Side-chain swaps in a minibinder against Bifidobacterium RuvA

The target was the Holliday junction branch migration protein RuvA from Bifidobacterium.

Target sequence: MISTLTGRVESVEASSAVIEVHGVGYEVRMAAADLAALHAGQETHVFTSLTISQDAITLFGFLSPASKRMFLQLQKVSGIGPKVALSLLSTLPPGPSGQGRRGRRHGGIVQGSGPGQKRRTEDHP

Starting binder sequence: DEEEEEEAEELEQLRNFIKGARKLFPDKDPIEVLREVYEKVKDLKTPEERDKKIKELKKKEPDPKGKMLLAVIQAFFEIFGPDIVEKFLEAQ

Co-folded model of the target and the binder:
């Protein structure tokens, strides 16, 4: 639904940031390491995942598409919700060793997660 | 070389995820639970069989925190695969 936000960081709090896009402030829940990298007034491009539950509508944010993919992959397992997934992602170090920074794990491909992912992984993993 | 570098990166990610699990479940031992699950799924041939087995373990677990830990362990198998899990456990 909402896949990205590009705008200005209006504020940064302990578990979320507000990203202003054309006058609208979006509250985006993010990992602590990502929040530490943001400053009020900064322009940013955030990858997002909208979660709708019985109790809440929540927008989660990531500074890389790899982080967003991992967040979604964790939740494919029944019983893992966004809070647990975000907590696990918060343990990963920033930089090349944590999030596929080097591009060894090419963007939309995560280890042939099923039959059909035939790009780089199938030909030369 | 590229495969060895990717493997080392995955082992480090799993190590960090285990640290997260210890924080989320302070009264549990995630490495021991990972080992117990691995022993029960290591001879299964497909990811679907492994997932089914782990879902059965989750249903039988009476402790809600234990059920949640098993879900986290199931995700580790889906993300890293049994080979990375095996190598991680051997290094323990």
């Amino acid at each position: 639904m909402i896949s990205t936000l590009t705008g200005r960081v209006e504020s940064v709090e302990a578990s979320s940031a507000v990203i202003e896009v054309h006058g609208v402030g979006y509250e985006v829940r993010m990992a602590a390491a990502d929040l530490a990298a943001l400053h009020a007034g900064q322009e940013t491009h955030v990858f997002t995942s909208l979660t709708i539950s019985q109790d809440a509508i929540t927008l989660f944010g990531f500074l890389s598409p790899a982080s967003k993919r991992m967040f979604l992959q964790l939740q494919k397992v029944s019983g893992i919700g966004p809070k647990v997934a975000l907590s696990l992602l918060s343990t990963l170090p920033p930089g090349p060793s944590g999030q596929g920074r080097r591009g060894r794990r090419h963007g939309g491909i995560v280890q042939g997660s099923g039959p059909g992912q035939k790009r780089r992984t199938e030909d030369h993993p | 070389d590229e495969e060895e570098e990717e493997e080392a990166e995955e082992l480090e990610q799993l190590r960090n995820f285990i640290k997260g699990a210890r924080k989320l479940f302070p009264d549990k031992d995630p490495i021991e639970v990972l080992r117990e699950v691995y022993e029960k799924v290591k001879d299964l041939k497909t990811p679907e069989e492994r997932d089914k087995k782990i879902k059965e373990l989750k249903k039988k677990e009476p402790d809600p925190k234990g059920k949640m830990l098993l879900a986290v362990i199931q995700a580790f198998f889906e993300i890293f695969g049994p080979d990375i899990v095996e190598k991680f456990l051997e290094a323990q």

All structures and all gains or losses in binding described here were computed, and none was checked by experiment.

1. The first step combined N16F and V72I in the binder. Asn16, on helix 1, had lain against the target's Thr91 and Leu92, with a backbone hydrogen bond to Thr91, while Val72, on helix 4, had rested on the target's Ile80 and Leu88. The variant underperformed the starting design in silico by a wide margin and was discarded. No reliable binding arrangement was predicted. Isoleucine may have crowded a close fit, or phenylalanine may have lacked a useful polar group, but the two effects could not be separated.

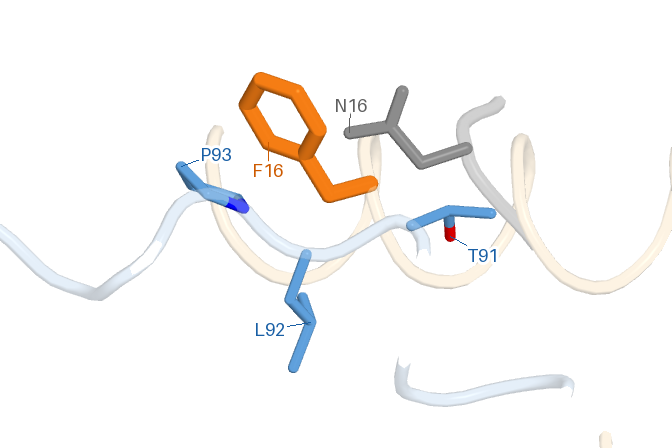
The N16F swap near target Thr91, Leu92 and Pro93, with the old side chain in gray, the new one in orange and target residues in blue. Here and below, any dashes link polar atoms that lie close in one sampled model; the text goes by what most predictions agree on, which may be fewer bonds.

2. E6D and F76W were tried next. The binder's Glu6 had hydrogen-bonded to target Gln111, and its Phe76 had only grazed target Leu88. This pair also underperformed the start heavily in silico and was dropped. The model could not place the binder with confidence. Aspartate has a shorter reach than glutamate, and tryptophan needs more room than phenylalanine, so either change might have disturbed the fit.

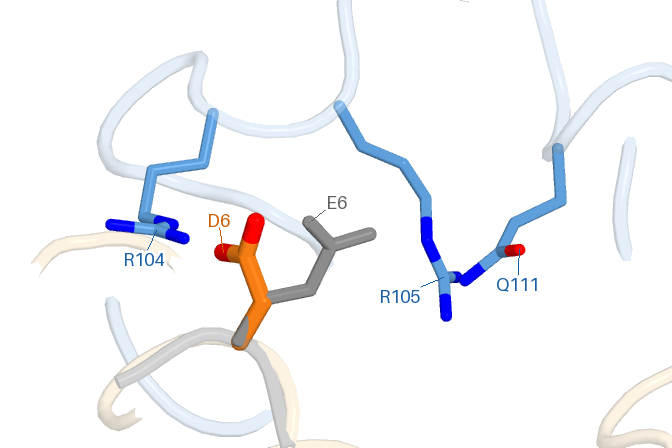
E6D, overlaid on the earlier design's pose, near target Arg104, Arg105 and Gln111.

3. This step paired F17L with I31V. Phe17, on binder helix 1, had contacted the target's Met70, Leu88 and Leu92, whereas Ile31, on helix 2, had no lasting contact with the target. In silico the variant outperformed the start, and it became the working design. Leu17 kept Met70 and Leu88 but gave up Leu92, and Val31 stayed out of the interface. As the binder shifted, its Gln13 reached target Met70, its Asn16 stopped packing against Thr91, and its Lys58 lost a hydrogen bond to the backbone of target Ser78. Leucine may have fitted this hydrophobic patch more easily than a rigid ring, although Val31 could have contributed from within the binder.

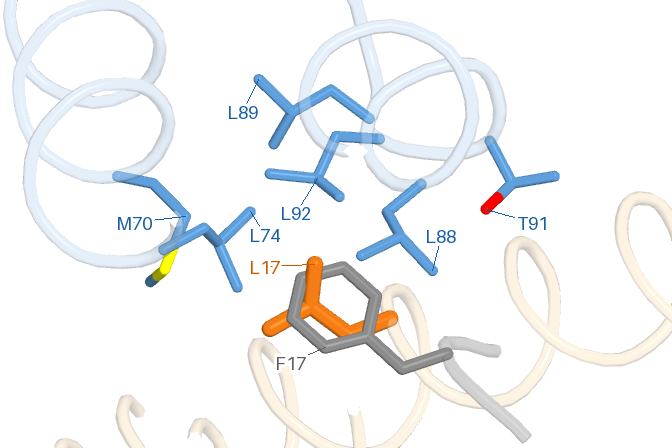
F17L among target Met70, Leu88 and Leu92.

4. E9Y and K59A replaced charged residues on binder helices 1 and 3, neither of which had touched the target consistently. The result outperformed the working design in silico, and both swaps were carried forward. In the adjusted pose Tyr9 lay against target Arg102, while Ala59 made no steady contact. An aromatic ring can pair favorably with arginine, but the gain could equally have come from the alanine or from the repositioning.

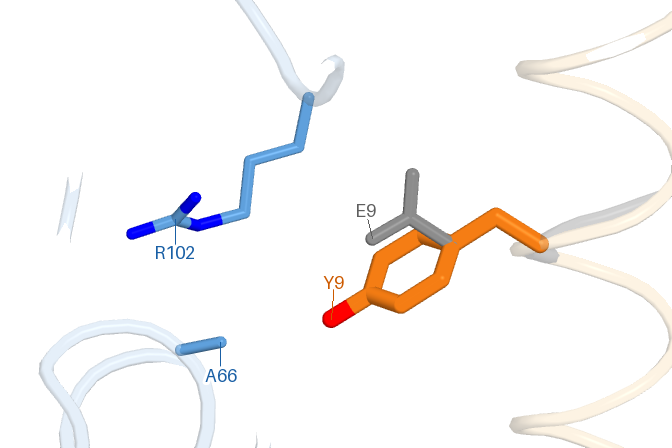
E9Y near target Ala66 and Arg102, with the old binder overlaid on the new pose.

5. Four swaps were made together: E7M, E10F, Q74R and I79K. The binder's Glu7 and Glu10 had been free of steady target contacts. On helix 4, its Gln74 had touched target Val77, and its Ile79 had nestled against target Met70, Gln73 and Leu74. Severe underperformance in silico ruled the combination out, and no dependable pose emerged. Lys79 was a plausible culprit, since it would bring a charge to a largely hydrophobic surface, though the other swaps may have shared the blame.

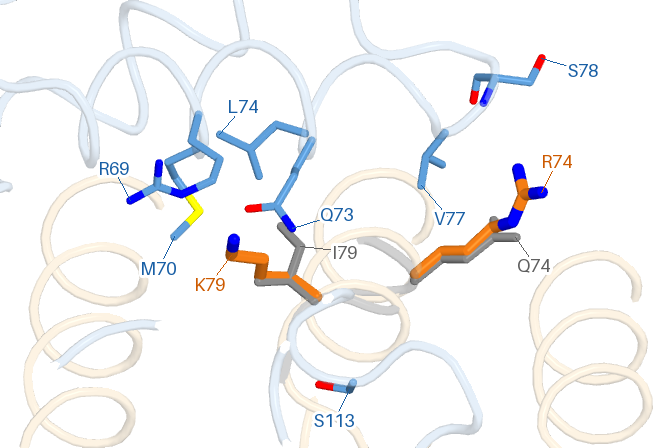
I79K and Q74R, overlaid on the earlier design's pose, near target Met70, Gln73, Leu74 and Val77.

6. E6K and Q74K introduced lysines where the binder's Glu6 had brushed target Arg105 and its Gln74 had met target Val77. The variant underperformed in silico and was not kept. Lys6 found no steady partner and Lys74 still touched Val77, but the pose moved and the binder's Ala75 lost target Leu74. Added positive charge may have been unwelcome on a target rich in arginine, an inference that the contacts alone did not establish.

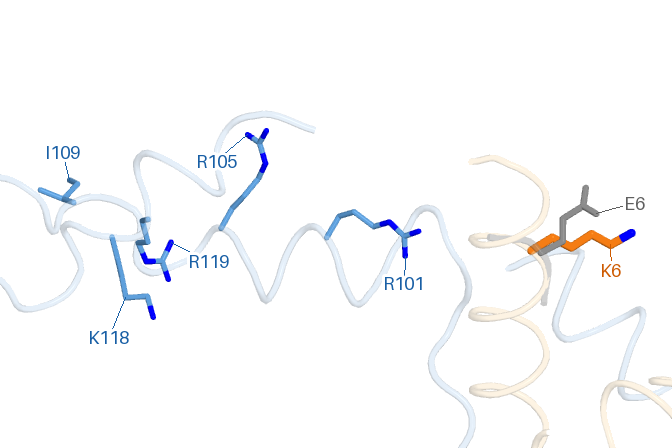
E6K near target Arg101, Arg105 and Lys118.

7. The next step joined L17M to M68E. The binder's Leu17 had sat on target Met70 and Leu88, and its Met68, on helix 4, had covered target Gly79 and Val84. The working design stayed in place, because the variant underperformed it in silico. Met17 exchanged Leu88 for target Leu74, and Glu68 only skimmed Gly79 and Val84. The binder's Ala71 gained target Gly79, but its Gly20 lost a backbone hydrogen bond to Thr91 and its Ala75 lost Leu74. A carboxylate probably suited the nonpolar patch at Val84 poorly, and the departure of residue 17 from Leu88 may have added to the cost.

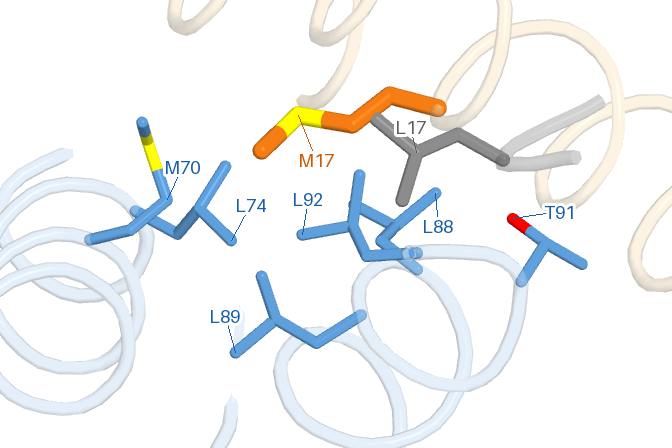
L17M among target Met70, Leu74 and Leu88.

8. E6L, N16Y, G20A and E86A were introduced at once. The binder's Asn16 had touched target Leu92 and Pro93, and both it and Gly20 had formed backbone hydrogen bonds with target Thr91. Glu6 had been in marginal contact with target Arg105, and Glu86, on binder helix 5, had no steady partner. This set outperformed the working design in silico and replaced it, with all four swaps retained. Tyr16 preserved the hydrogen bond and spread across Thr91, Leu92 and Pro93. Ala20 traded its hydrogen bond for packing on target Leu88, while Leu6 and Ala86 made no lasting contact. The binder shifted, and its Lys23 left Thr91. The broad ring and the added methyl group probably filled the interface better, and alanine also favors a helix more than glycine does, but no single swap could be credited.

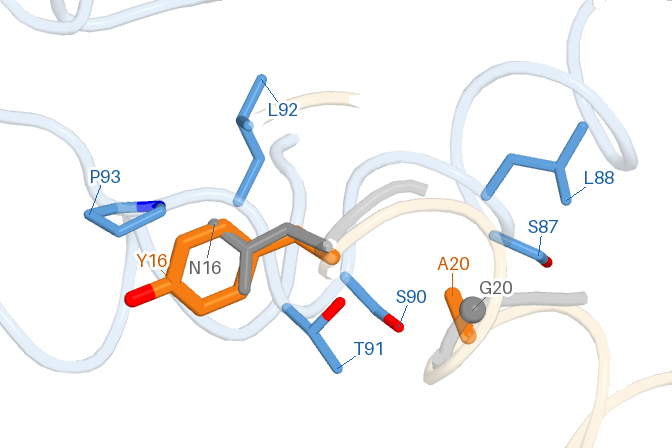
N16Y and G20A beside target Leu88, Thr91, Leu92 and Pro93.

9. This step comprised E2L, K19N, K58Y and V72F. In the working design, Glu2 had no steady target contact, Lys19 leaned on target Thr91, Lys58 again hydrogen-bonded to the backbone of target Ser78, and Val72 touched target Leu88. The variant underperformed drastically in silico and was set aside. With no trustworthy pose, the cause remained uncertain. Phenylalanine may have been too large for position 72, as isoleucine may have been in step 1, and the interactions of both lysines were also put at risk.

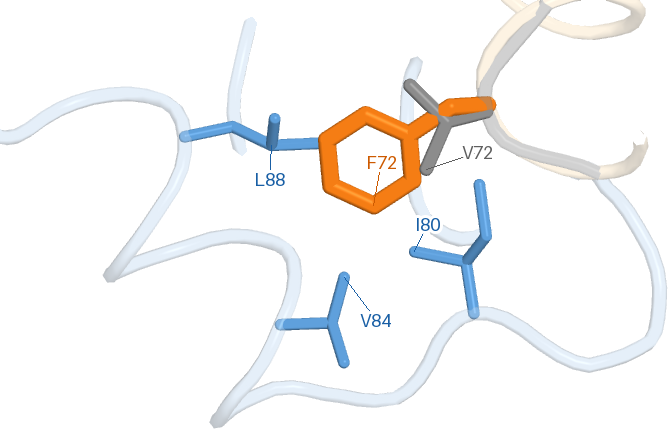
V72F, overlaid on the earlier design's pose, near target Ile80, Val84 and Leu88.

10. D51S altered a residue on binder helix 3 that had no regular contact with the target, and V72A shortened the valine resting on target Leu88. In silico the pair underperformed by a large margin, so neither was adopted. Ser51 stayed clear of the target, and Ala72 hardly reached target Ile80 and Leu88. In the altered pose the binder's Met68 lost target Gly79, while its Lys23 gained Thr91 and its Phe76 gained target Leu74. Thinner packing at position 72 or a role for Asp51 within the binder might have mattered, but the contacts did not account for so large a drop.

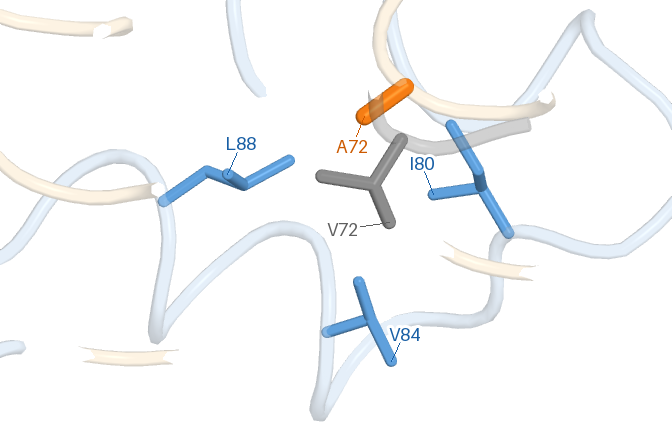
V72A facing target Ile80, Val84 and Leu88.

11. M68R, A71L, F76Y and I79F all fell on binder helix 4. Met68 had contacted target Gly79 and Val84, Ala71 target Ile80, and Ile79 target Met70, Gln73 and Leu74, while Phe76 had lightly touched that same leucine. The redesigned helix greatly underperformed in silico and was rejected. The prediction gave no confident placement. Several larger side chains and a new charge were probably more than this closely packed face could accommodate.

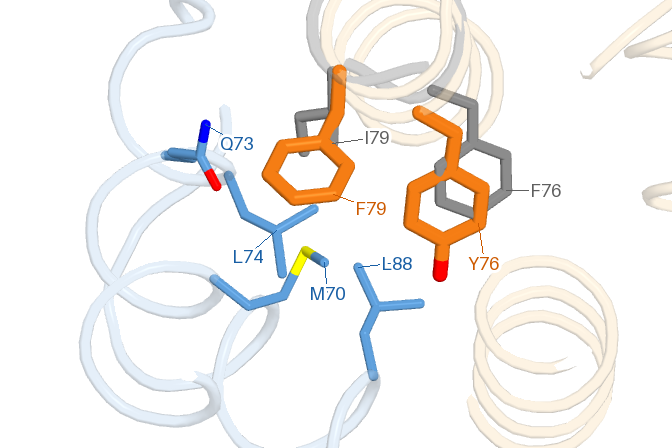
I79F and F76Y, overlaid on the earlier design's pose, near target Met70, Gln73, Leu74 and Leu88.

12. V72A was tried again, now with M68L, changing the binder valine on target Leu88 and the methionine on target Gly79 and Val84. The variant roughly matched the working design in silico and did not displace it. Leu68 held Val84 alone, Ala72 again only grazed Ile80 and Leu88, and a shift brought the binder's Gln13 onto target Met70. Leucine apparently preserved the hydrophobic character that position 68 needed. Because alanine was tolerated here, the loss in step 10 could not be assigned to V72A alone: either D51S had been harmful or M68L compensated.

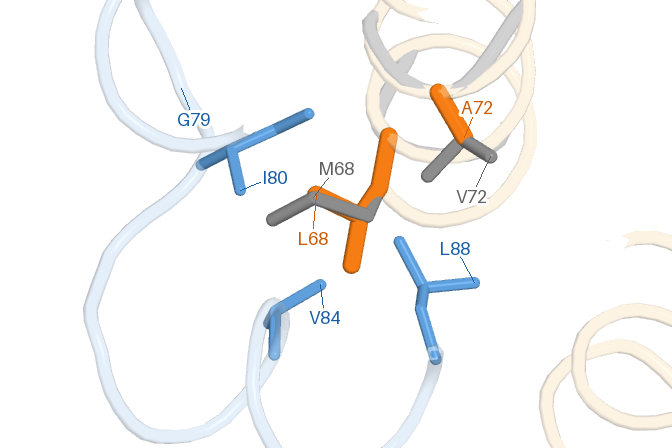
M68L and V72A near target Gly79, Ile80, Val84 and Leu88, with the old binder overlaid on the new pose.

13. E10Q and E12T neutralized two glutamates on binder helix 1, both without steady target contacts. Performance in silico was essentially level, and the working design was left unchanged. Gln10 and Thr12 likewise stayed off the target, which suggested that these charges mattered little to predicted binding.

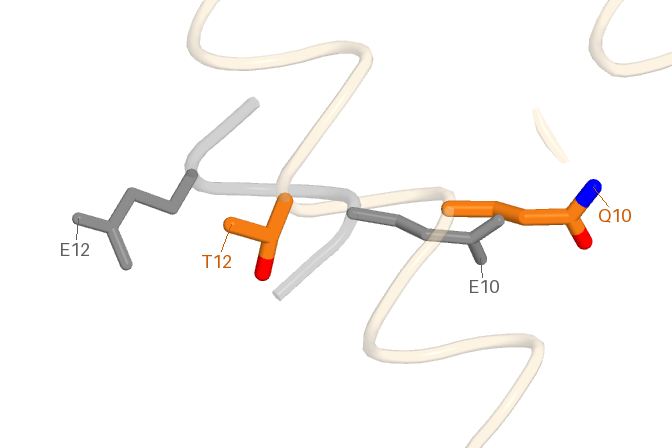
E10Q and E12T, with no target residue near enough to be drawn.

14. Y16F and L17F changed neighboring binder residues. Tyr16 had covered target Thr91, Leu92 and Pro93, with a backbone hydrogen bond to Thr91, and Leu17 had touched target Met70 and Leu88. The double swap underperformed markedly in silico and was abandoned. Phe16 kept the hydrogen bond, Leu92 and Pro93 but no longer packed on Thr91, while Phe17 added target Leu89 to its contacts. Helix 4 loosened as the pose changed: the binder's Ala71, Ala75 and Ile79 lost target Ile80, Leu74 and Gln73, respectively. The bulkier residue 17 may have levered that helix away, consistent with step 3, although the missing tyrosine hydroxyl could also have counted.

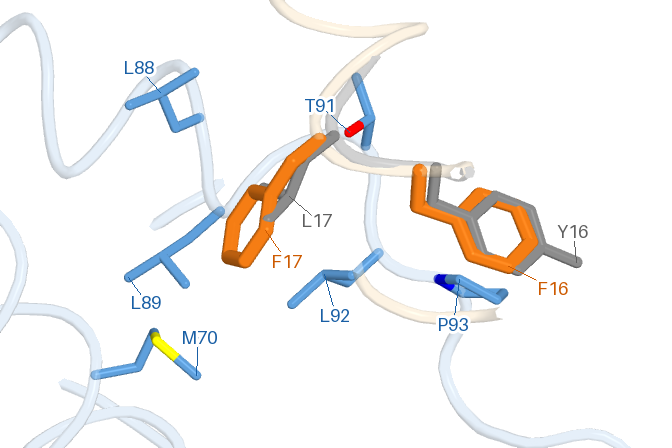
L17F and Y16F near target Met70, Leu88, Leu89, Thr91, Leu92 and Pro93, with the old binder overlaid on the new pose.

15. E2A, Y16Q, M68S and A71F formed the next variant. The binder's Glu2 had no steady partner, its Tyr16 had spanned target Thr91 to Pro93, its Met68 had lain on target Gly79 and Val84, and its Ala71 had met target Ile80. The variant underperformed sharply in silico and went no further. Gln16 retained only Leu92 and lost the hydrogen bond, neither Ala2 nor Ser68 held a target contact, and Phe71 lay on target Val77 and Gly79 instead of Ile80. The displaced binder also lost the contacts of Lys19 with Thr91 and of Lys58 with the Ser78 backbone. Removing packing surface from both helices, while putting a ring in place of a methyl group, probably unseated it.

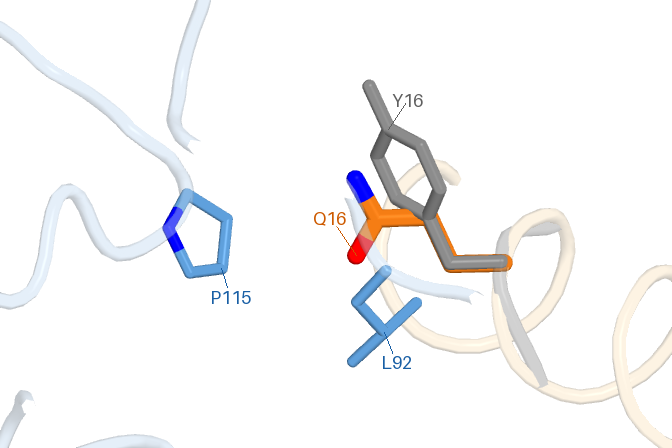
Y16Q near target Leu92 and Pro115, with the old binder overlaid on the new pose.

16. Y9E restored the binder's original glutamate, and E78R reversed a charge on helix 4. Tyr9 had by then only a faint contact with target Ala66, as had Glu78 with target Val77. The variant neither outperformed nor underperformed appreciably in silico, and the working design stood. Glu9 just brushed target Ser97, while Arg78 packed on Val77 and hydrogen-bonded to the backbone of target Lys76. Either both positions had little influence in this background, or the new arginine contacts offset the loss of the tyrosine.

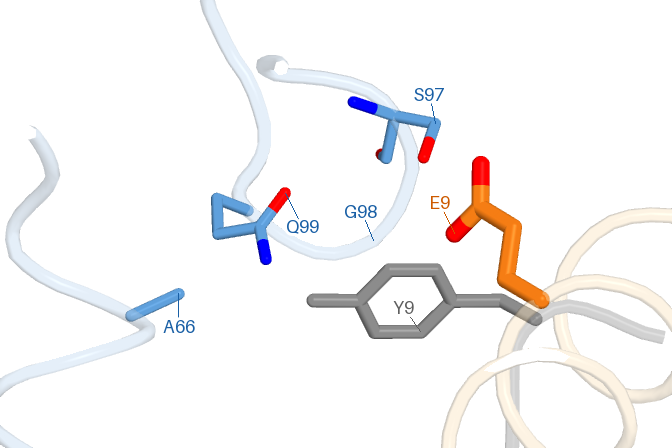
Y9E near target Ala66, Ser97, Gly98 and Gln99.

The best design overall was the one from step 8, carrying E6L, E9Y, N16Y, F17L, G20A, I31V, K59A and E86A. It far outperformed the start in silico, and its interface was predicted with confidence.

Final binder sequence: DEEEELEAYELEQLRYLIKAARKLFPDKDPVEVLREVYEKVKDLKTPEERDKKIKELKAKEPDPKGKMLLAVIQAFFEIFGPDIVAKFLEAQ

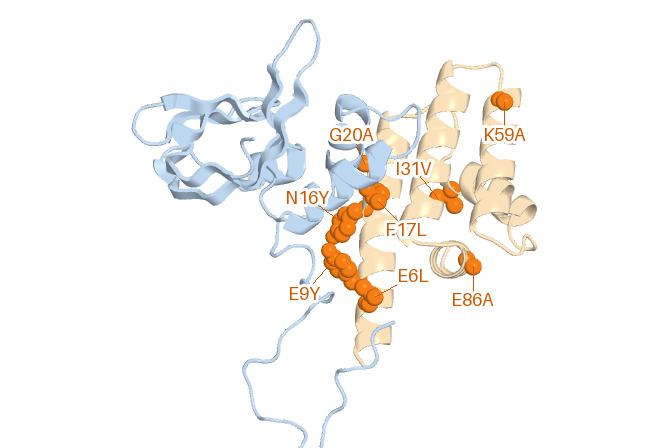
The final complex, with the target in pale blue, the binder in pale orange and side chains that differ from the start as orange spheres.

Taken together, the predictions favored a mainly hydrophobic interface carried by binder helices 1 and 4. On helix 1 they favored tyrosine at position 16 over the target's Thr91 to Pro93 loop, leucine at 17 against target Met70 and Leu88, and alanine at 20 against Leu88. The binder's Gln13, Lys19 and Leu24 extended this face. On helix 4 they favored methionine or leucine at 68 over target Val84, small residues at 71 and 75, nothing larger than valine at 72, and isoleucine at 79 against target Met70, Gln73 and Leu74, with the binder's Gln74 beside target Val77. Polar support in the final model came from binder Lys58, bonded to the backbone of target Ser78, and from a salt bridge between binder Glu5 and target Arg104.

The predictions disfavored variants with charged or small polar residues at binder position 68, a positive charge at 74 or 79, added bulk at 71, 72, 76 or 79, phenylalanine or glutamine at 16, and methionine or phenylalanine at 17. Since every swap was made alongside others, these preferences remained inferences from combinations.